Scientist: The binder covers a mostly helical surface of ribosomal protein L29 from Hyphomicrobiales, where leucines lie among charged side chains.

The target is: MSTSRRQMDRILDKSEMELVDQTRHPALGEIAGKDLAKLIKLLRERRDRARDIAKSQRRNVRGKGTGTAKEGAERGNKEKMSVLSQALQRANKEAARRVNAEA

The starting nanobody, numbered sequentially like the target, is: QVQLQESGGGLVQPGGSLRLSCAASGLTDRIDRMGWFRQAPGKEREFVAMIMIISRKTDYADSVKGRFTISRDNGKNTVYLQMDSLKPEDTAVYYCAAIDYYADDYRDPGKVASWGQGTQVTVSS

Here is the predicted structure of the unmutated complex.
Amino acid sequence: MSTSRRQMDRILDKSEMELVDQTRHPALGEIAGKDLAKLIKLLRERRDRARDIAKSQRRNVRGKGTGTAKEGAERGNKEKMSVLSQALQRANKEAARRVNAEA
Amino acid sequence: QVQLQESGGGLVQPGGSLRLSCAASGLTDRIDRMGWFRQAPGKEREFVAMIMIISRKTDYADSVKGRFTISRDNGKNTVYLQMDSLKPEDTAVYYCAAIDYYADDYRDPGKVASWGQGTQVTVSS
């Protein structure tokens, strides 16, 4: 991706934005191993939450009220899930690189 | 269990310095920030400083900006508060705080996930 900075500001809260920013170089390469593991866990928790909310919103699309408003909310959480998944992929790739470098 | 142990409090003269430490153990995967709050007798517990665990980005109460510095060693669960140019109004019990990522307002003591037992700082002639 990337999703633009302005788009991410609209999709992510400040805490999530800080986590995503840490998955880009050079910051990513400077994170100590324990902190990298914590970053991965935090990103996974937030991605999984966004996924669960989107699934709940999808089940509610057939409810009363406008489908457009409910589809807009589901789309926002799917976008958040996608951004966090890409950040998580970058962090996991860095962790794997470090394990391979030890060999 | 999250356990937070403060140390480094004491009696100091105005203009002096102290360094507080908070050793953390058992931090859950949800804790993404650590901070310091303080409470003077008869007052509400108030925000002093916060540090994000991963980015180490910081925030400070206006009353302590330029005098206090929060820090953390990369990869360690110990947080420090360097307090310089201390004033009598800094006299309080200082509490280490662990804040989870669900907290939307880390300056609100009601949003803190875990507290330490506190360490007394007294600034007096």

Colleague: Every structure and binding verdict here is computed, not measured. Each mutant is made from the incumbent, the best design so far, and compared with it.

Scientist: How do you rate D32N, I53F and D104M together?

Colleague: Most likely very beneficial, so this becomes the incumbent. In CDR1, Asn32 gives up aspartate's contacts with target Ser15 and Leu42. In CDR2, Phe53 only grazes the target, as isoleucine does. In CDR3, Met104 rests against target Ser15, where aspartate has no steady partner, and binder Tyr101 gains hydrogen bonds to that serine. No substitution can be credited individually.

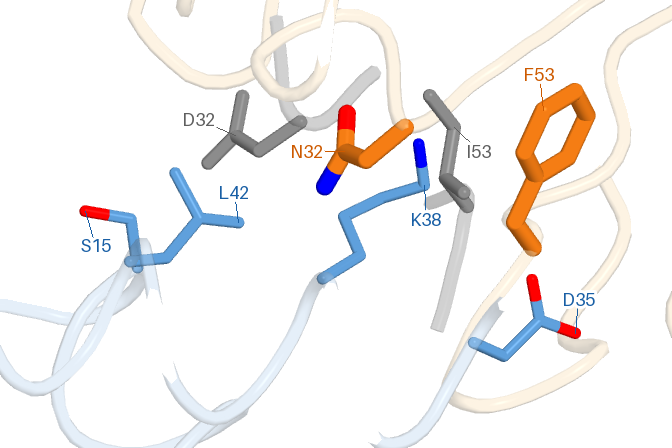
D32N and I53F near target Ser15, Asp35, Lys38 and Leu42, with old side chains gray, new ones orange and target residues blue. Here and below, any dashes link polar atoms that lie close in one sampled model; only those that persist from model to model count as bonds in the text.

Scientist: Would I regret ordering D29P, R30K and F53T?

Colleague: Probably; predicted binding is far worse, with no reliable pose. In the incumbent's CDR1, Asp29 forms a salt bridge with target Lys41, and Arg30 with target Glu45. Proline removes the acid and constrains the backbone, which may contribute.

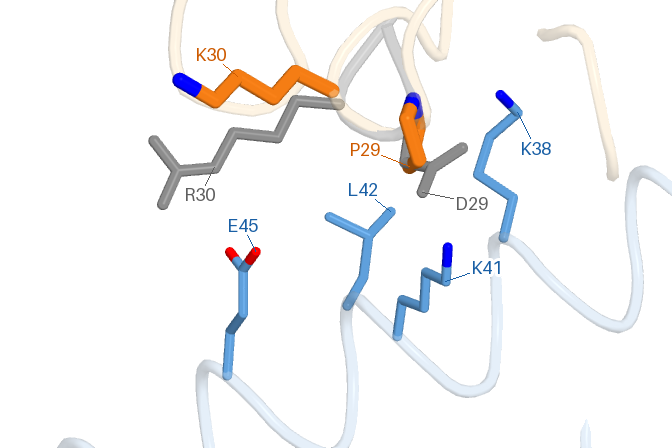
R30K and D29P, overlaid on the earlier pose, near target Lys41 and Glu45.

Scientist: Do R30H, M52E and A113D impair binding?

Colleague: No, predicted binding improves, and all three carry forward. His30 replaces the salt bridge to target Glu45 with a hydrogen bond and packing. Glu52 in CDR2 trades methionine's packing against target Glu18 for a like-charge encounter, and Asp113 in CDR3 has no steady contact. These contacts don't readily explain the gain.

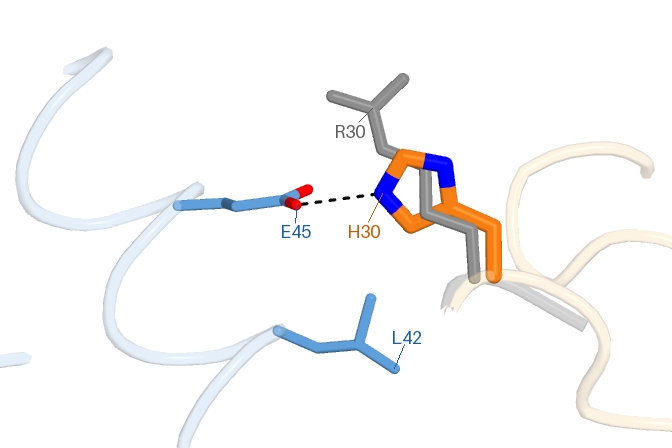
R30H beside target Leu42 and Glu45.

Scientist: I need something at least as good as the incumbent. Does D29E with F53L and Y101W clear that bar?

Colleague: No, it is predicted to fall far short, and its placement is uncertain. The incumbent's Tyr101 lies against target Ser15, Leu19 and Leu42, where tryptophan may fit poorly, though the other substitutions could be responsible.

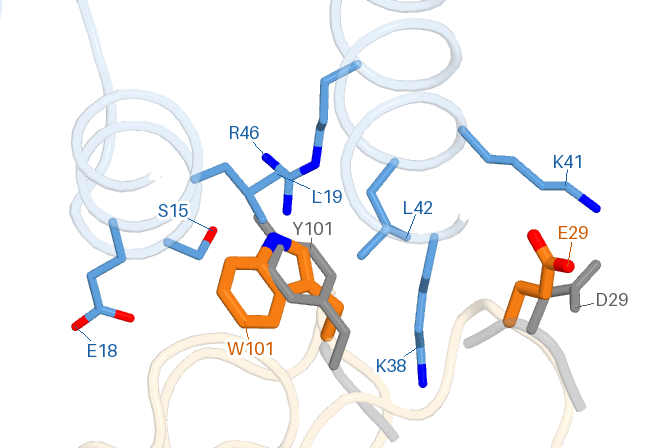
Y101W and D29E near target Ser15, Leu19, Lys41 and Leu42.

Scientist: What is your rating of Y102R?

Colleague: Beneficial, most likely, making it the new incumbent. Tyr102 in CDR3 hydrogen-bonds to target Glu45 and leans on Arg46, whereas arginine merely brushes Ser15 and Arg46. Binder Arg33 gains a salt bridge with target Glu18 while some other contacts fade, so the benefit may be indirect.

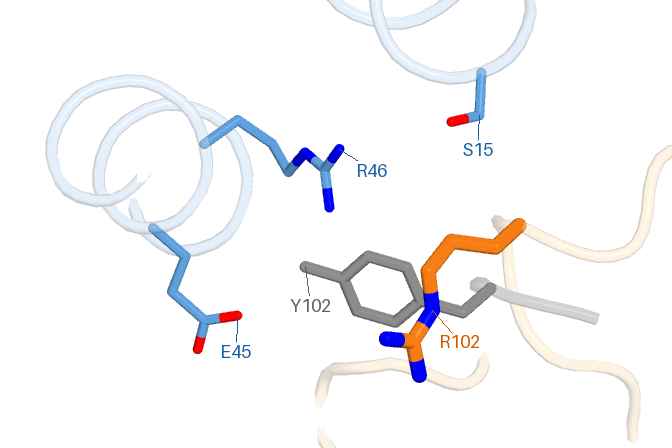
Y102R near target Ser15, Glu45 and Arg46.

Scientist: Are F53Y, R56I and R102K an order I'd regret?

Colleague: Probably; binding is predicted to drop sharply, without a trustworthy pose. Isoleucine cannot keep the salt bridge from CDR2's Arg56 to target Glu30, while Phe53 and Arg102 have only light contacts to lose. The cause is unresolved.

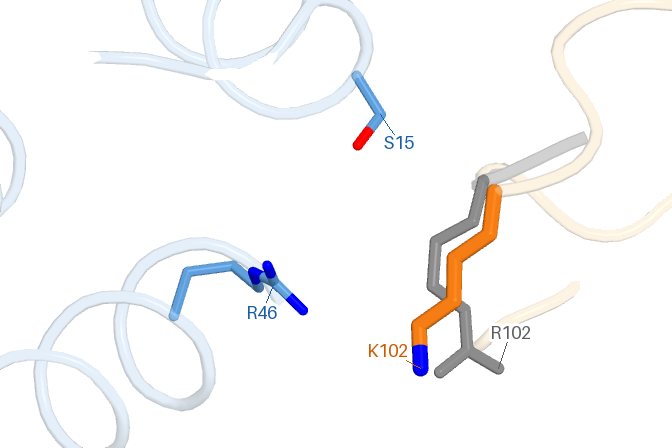
R102K, overlaid on the earlier pose, near target Ser15 and Arg46.

Scientist: Is binding impaired by D29W, Y101W and M104K?

Colleague: Yes, severely in the prediction, and no clear pose emerges. Tryptophans replace the acid facing target Lys41 and the tyrosine against the target's leucines, while Lys104 could bring positive charge near target Lys14. Any of these might hurt.

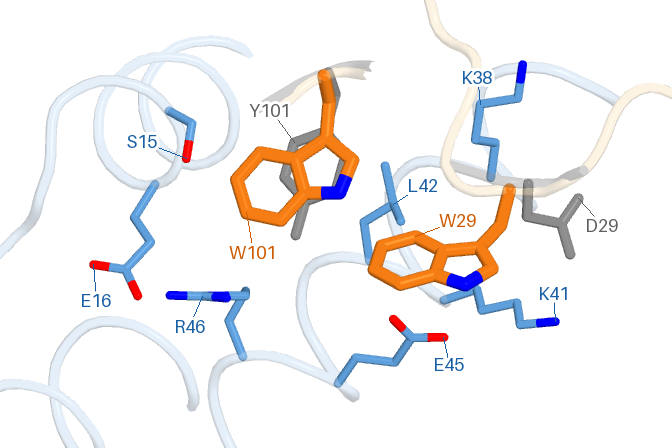
D29W and Y101W, overlaid on the earlier pose, near target Ser15, Lys41 and Leu42.

Scientist: Does R56S hold its own against the incumbent?

Colleague: Yes, it roughly matches it in predicted binding, and the incumbent stays. Serine loses the salt bridge to target Glu30 and finds no steady replacement. That bridge seems dispensable, perhaps because water competes well for its charges.

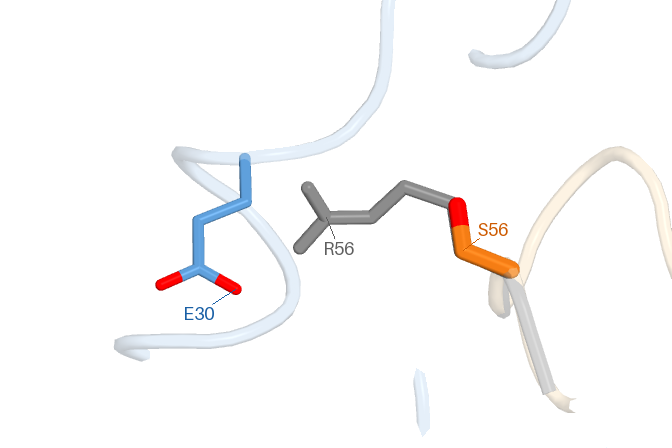
R56S near target Glu30.

Scientist: Rate E52D, I54V and Y101V for me.

Colleague: Most likely very harmful. Asp52 withdraws from target Glu18. Val54 in CDR2 keeps target Leu39 and gains Leu42, but loses isoleucine's Gln22 and Lys38 contacts. Val101 holds none of tyrosine's contacts steadily. Lost packing plausibly outweighs any relief from repulsion.

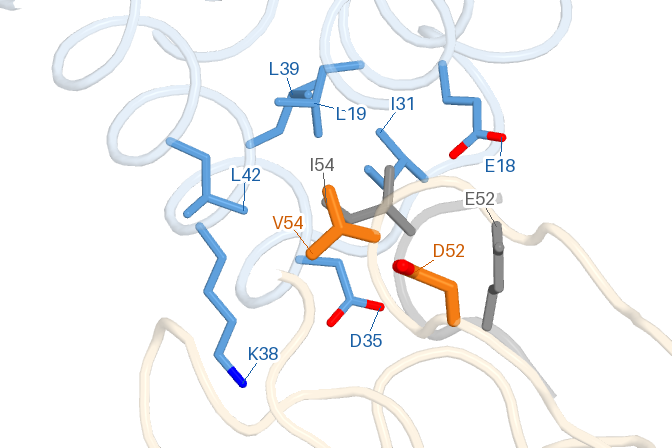
I54V and E52D near target Glu18, Lys38, Leu39 and Leu42.

Scientist: Would I be sorry to order D29Y?

Colleague: Probably; this substitution alone makes predicted binding far worse and leaves the pose in doubt. Asp29 both nestles against target Lys41 and pairs with its charge. Tyrosine is neutral and much larger, so lost attraction, crowding or both may be responsible.

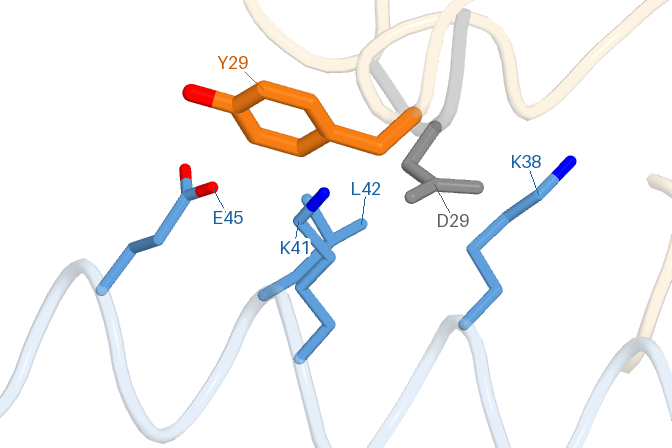
D29Y, overlaid on the earlier pose, near target Lys38 and Lys41.

Scientist: Do D29S, F53Y and I54F weaken binding?

Colleague: Yes, greatly, by prediction, with no dependable placement. Serine removes the charge facing target Lys41, Tyr53 adds a hydroxyl, and Phe54 may be too bulky for isoleucine's place among target Gln22, Lys38 and Leu39. Their effects can't be separated.

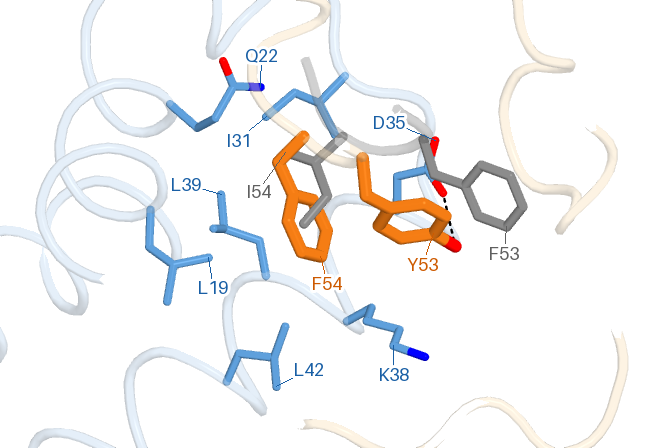
I54F and F53Y near target Gln22, Asp35, Lys38 and Leu39.

Scientist: Does D29Q with R56G and Y101N meet the incumbent's standard?

Colleague: No, it is expected to fall well below, and the pose is unresolved. Gln29 cannot form the salt bridge with target Lys41, and Asn101 offers target Leu19 and Leu42 little hydrophobic surface. Gly56 loses a seemingly dispensable bridge, but could also loosen its loop.

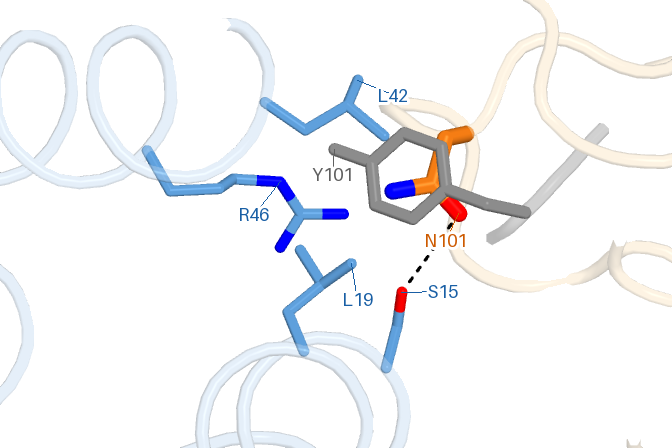
Y101N near target Ser15, Leu19 and Leu42.

Scientist: How does I54V rate by itself?

Colleague: Strongly harmful, most likely. Valine still meets target Gln22 and Leu39 and picks up Ile31, but loses Lys38. It is only one carbon smaller than isoleucine, which suggests this site needs precise filling.

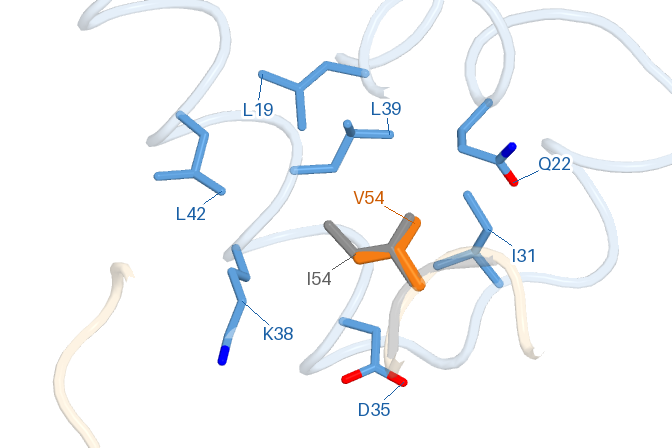
I54V near target Gln22, Ile31, Lys38 and Leu39.

Scientist: Would ordering F53W, S55G and Y101S be cause for regret?

Colleague: Probably; computed binding is much worse, with no convincing pose. Trp53 adds bulk, Gly55 removes the CDR2 side chain touching target Gln22, and Ser101 removes the ring covering target Leu19 and Leu42. Lost packing is a plausible cause.

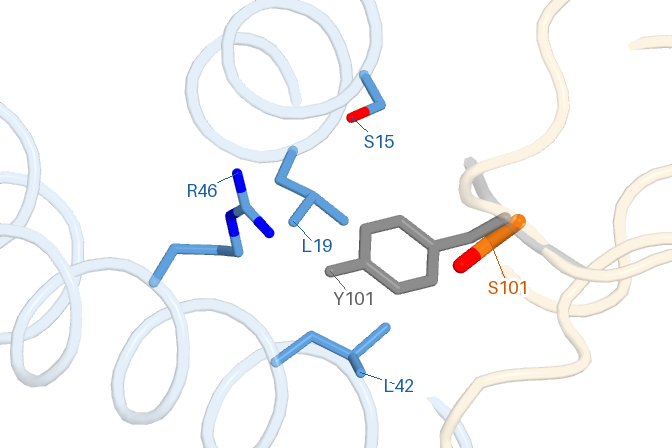
Y101S, overlaid on the earlier pose, near target Ser15, Leu19 and Leu42.

Scientist: Does Y101V alone impair binding?

Colleague: Yes, the predicted loss is large. Tyrosine spans target Ser15, Leu19 and Leu42, while valine just skims Ser15. Being hydrophobic is apparently insufficient without the ring's reach and shape.

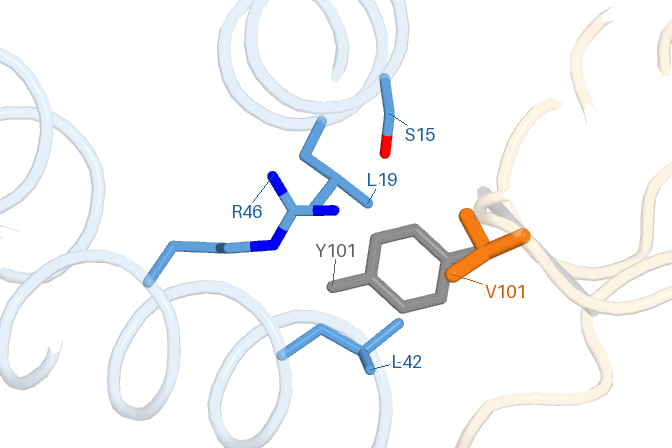
Y101V near target Ser15, Leu19 and Leu42.

Scientist: Is M104E at least as good as the incumbent?

Colleague: It is predicted to be about equal, so methionine stays. Met104 lies along target Lys14 and Ser15, whereas glutamate only grazes Lys14, without a salt bridge. Methionine's packing therefore looks optional.

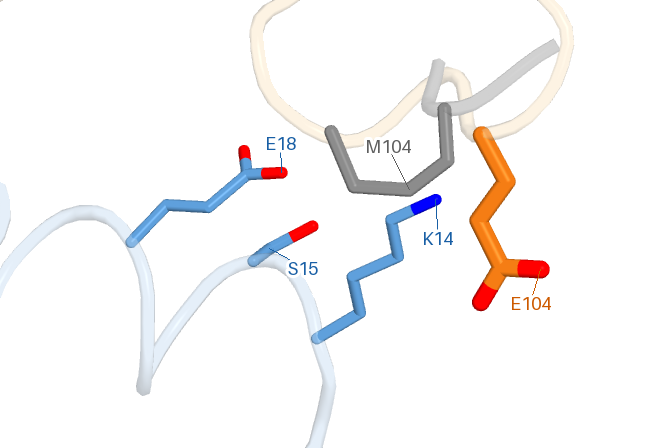
M104E near target Lys14, Ser15 and Glu18.

Scientist: What rating does I54L get?

Colleague: Harmful, most likely, though less so than valine. Leucine keeps target Leu39 and gains Asp35 but loses Gln22 and Lys38, and binder Ser55 also loses Gln22. With size unchanged, the position of the branch seems to matter.

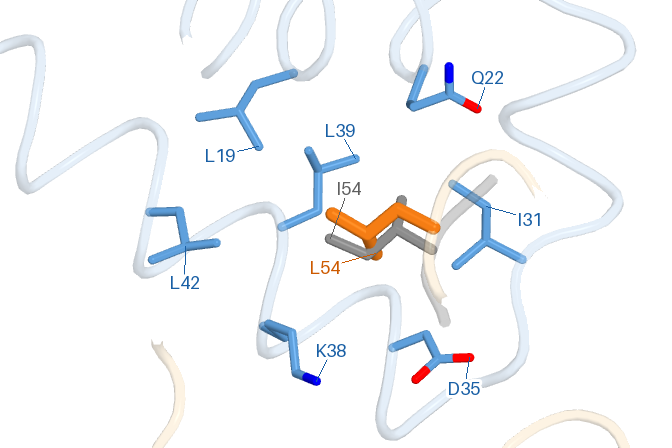
I54L near target Gln22, Asp35, Lys38 and Leu39.

Scientist: Would I regret choosing E52R, I54V and M104I?

Colleague: Probably; predicted binding falls steeply, and the binder cannot be placed with confidence. Arg52 might complement target Glu18, and Ile104 stays hydrophobic, but Val54 is already costly alone. This says little about the other two.

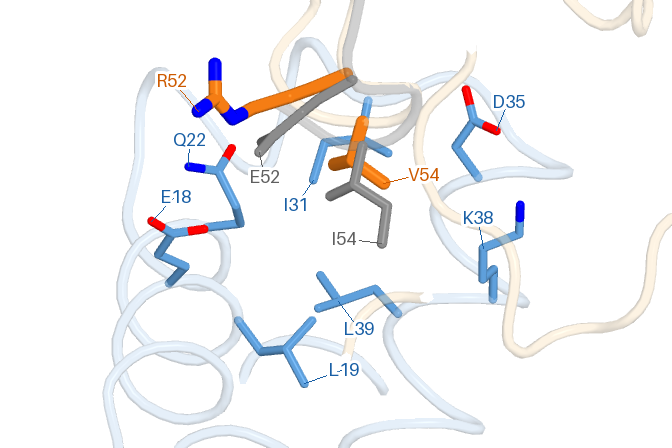
I54V and E52R, overlaid on the earlier pose, near target Glu18, Gln22 and Leu39.

Scientist: Do N32D, F53I and M104N harm binding?

Colleague: Yes, the modelled loss is large, with no settled pose. The first two restore starting residues where the incumbent only brushes target Lys38 and Asp35, and Asn104 replaces the methionine beside target Lys14 and Ser15. Those contacts don't explain such a drop.

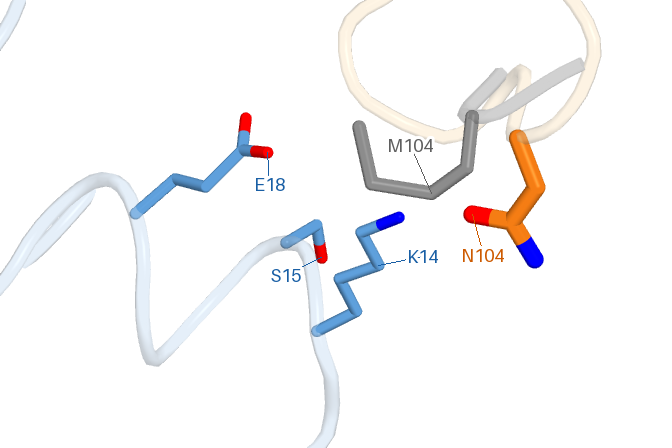
M104N, overlaid on the earlier pose, near target Lys14, Ser15 and Glu18.

Scientist: Which design is best overall?

Colleague: The one carrying R30H, D32N, M52E, I53F, Y102R, D104M and A113D. It has a confidently modelled interface and is predicted to bind far better than the start.

Its sequence is: QVQLQESGGGLVQPGGSLRLSCAASGLTDHINRMGWFRQAPGKEREFVAMIEFISRKTDYADSVKGRFTISRDNGKNTVYLQMDSLKPEDTAVYYCAAIDYRAMDYRDPGKVDSWGQGTQVTVSS

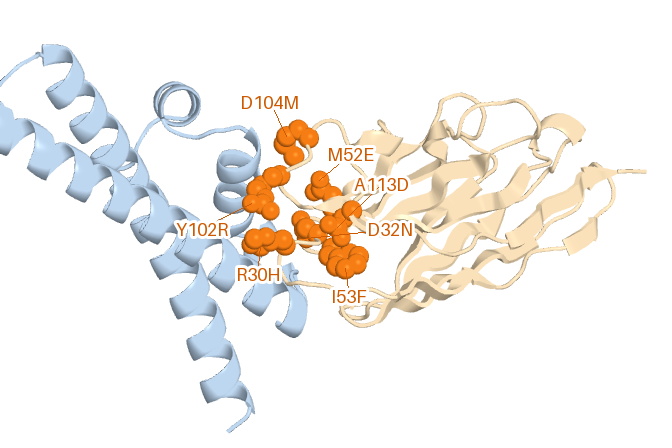
The final complex, with the target pale blue, the binder pale orange and side chains that differ from the start as orange spheres.

Scientist: So what does this target want from a binder?

Colleague: The predictions favor a small acid at binder position 29 facing target Lys41, isoleucine at 54 against target Gln22, Lys38 and Leu39, and tyrosine at 101 across target Ser15, Leu19 and Leu42. They also prefer arginine to tyrosine at 102. Around these, binder His30, Arg33 and framework Arg72 meet target Glu45, Glu18 and Asp35 respectively, though their individual worth is untested. Binder position 56 tolerates serine, and 104 glutamate.

The models argue against a bulky neutral residue at 29, shrinking 101, and even conservative swaps at 54. Phe53 is prudent to keep, since every mutant replacing it fares badly in prediction, although none changes it alone.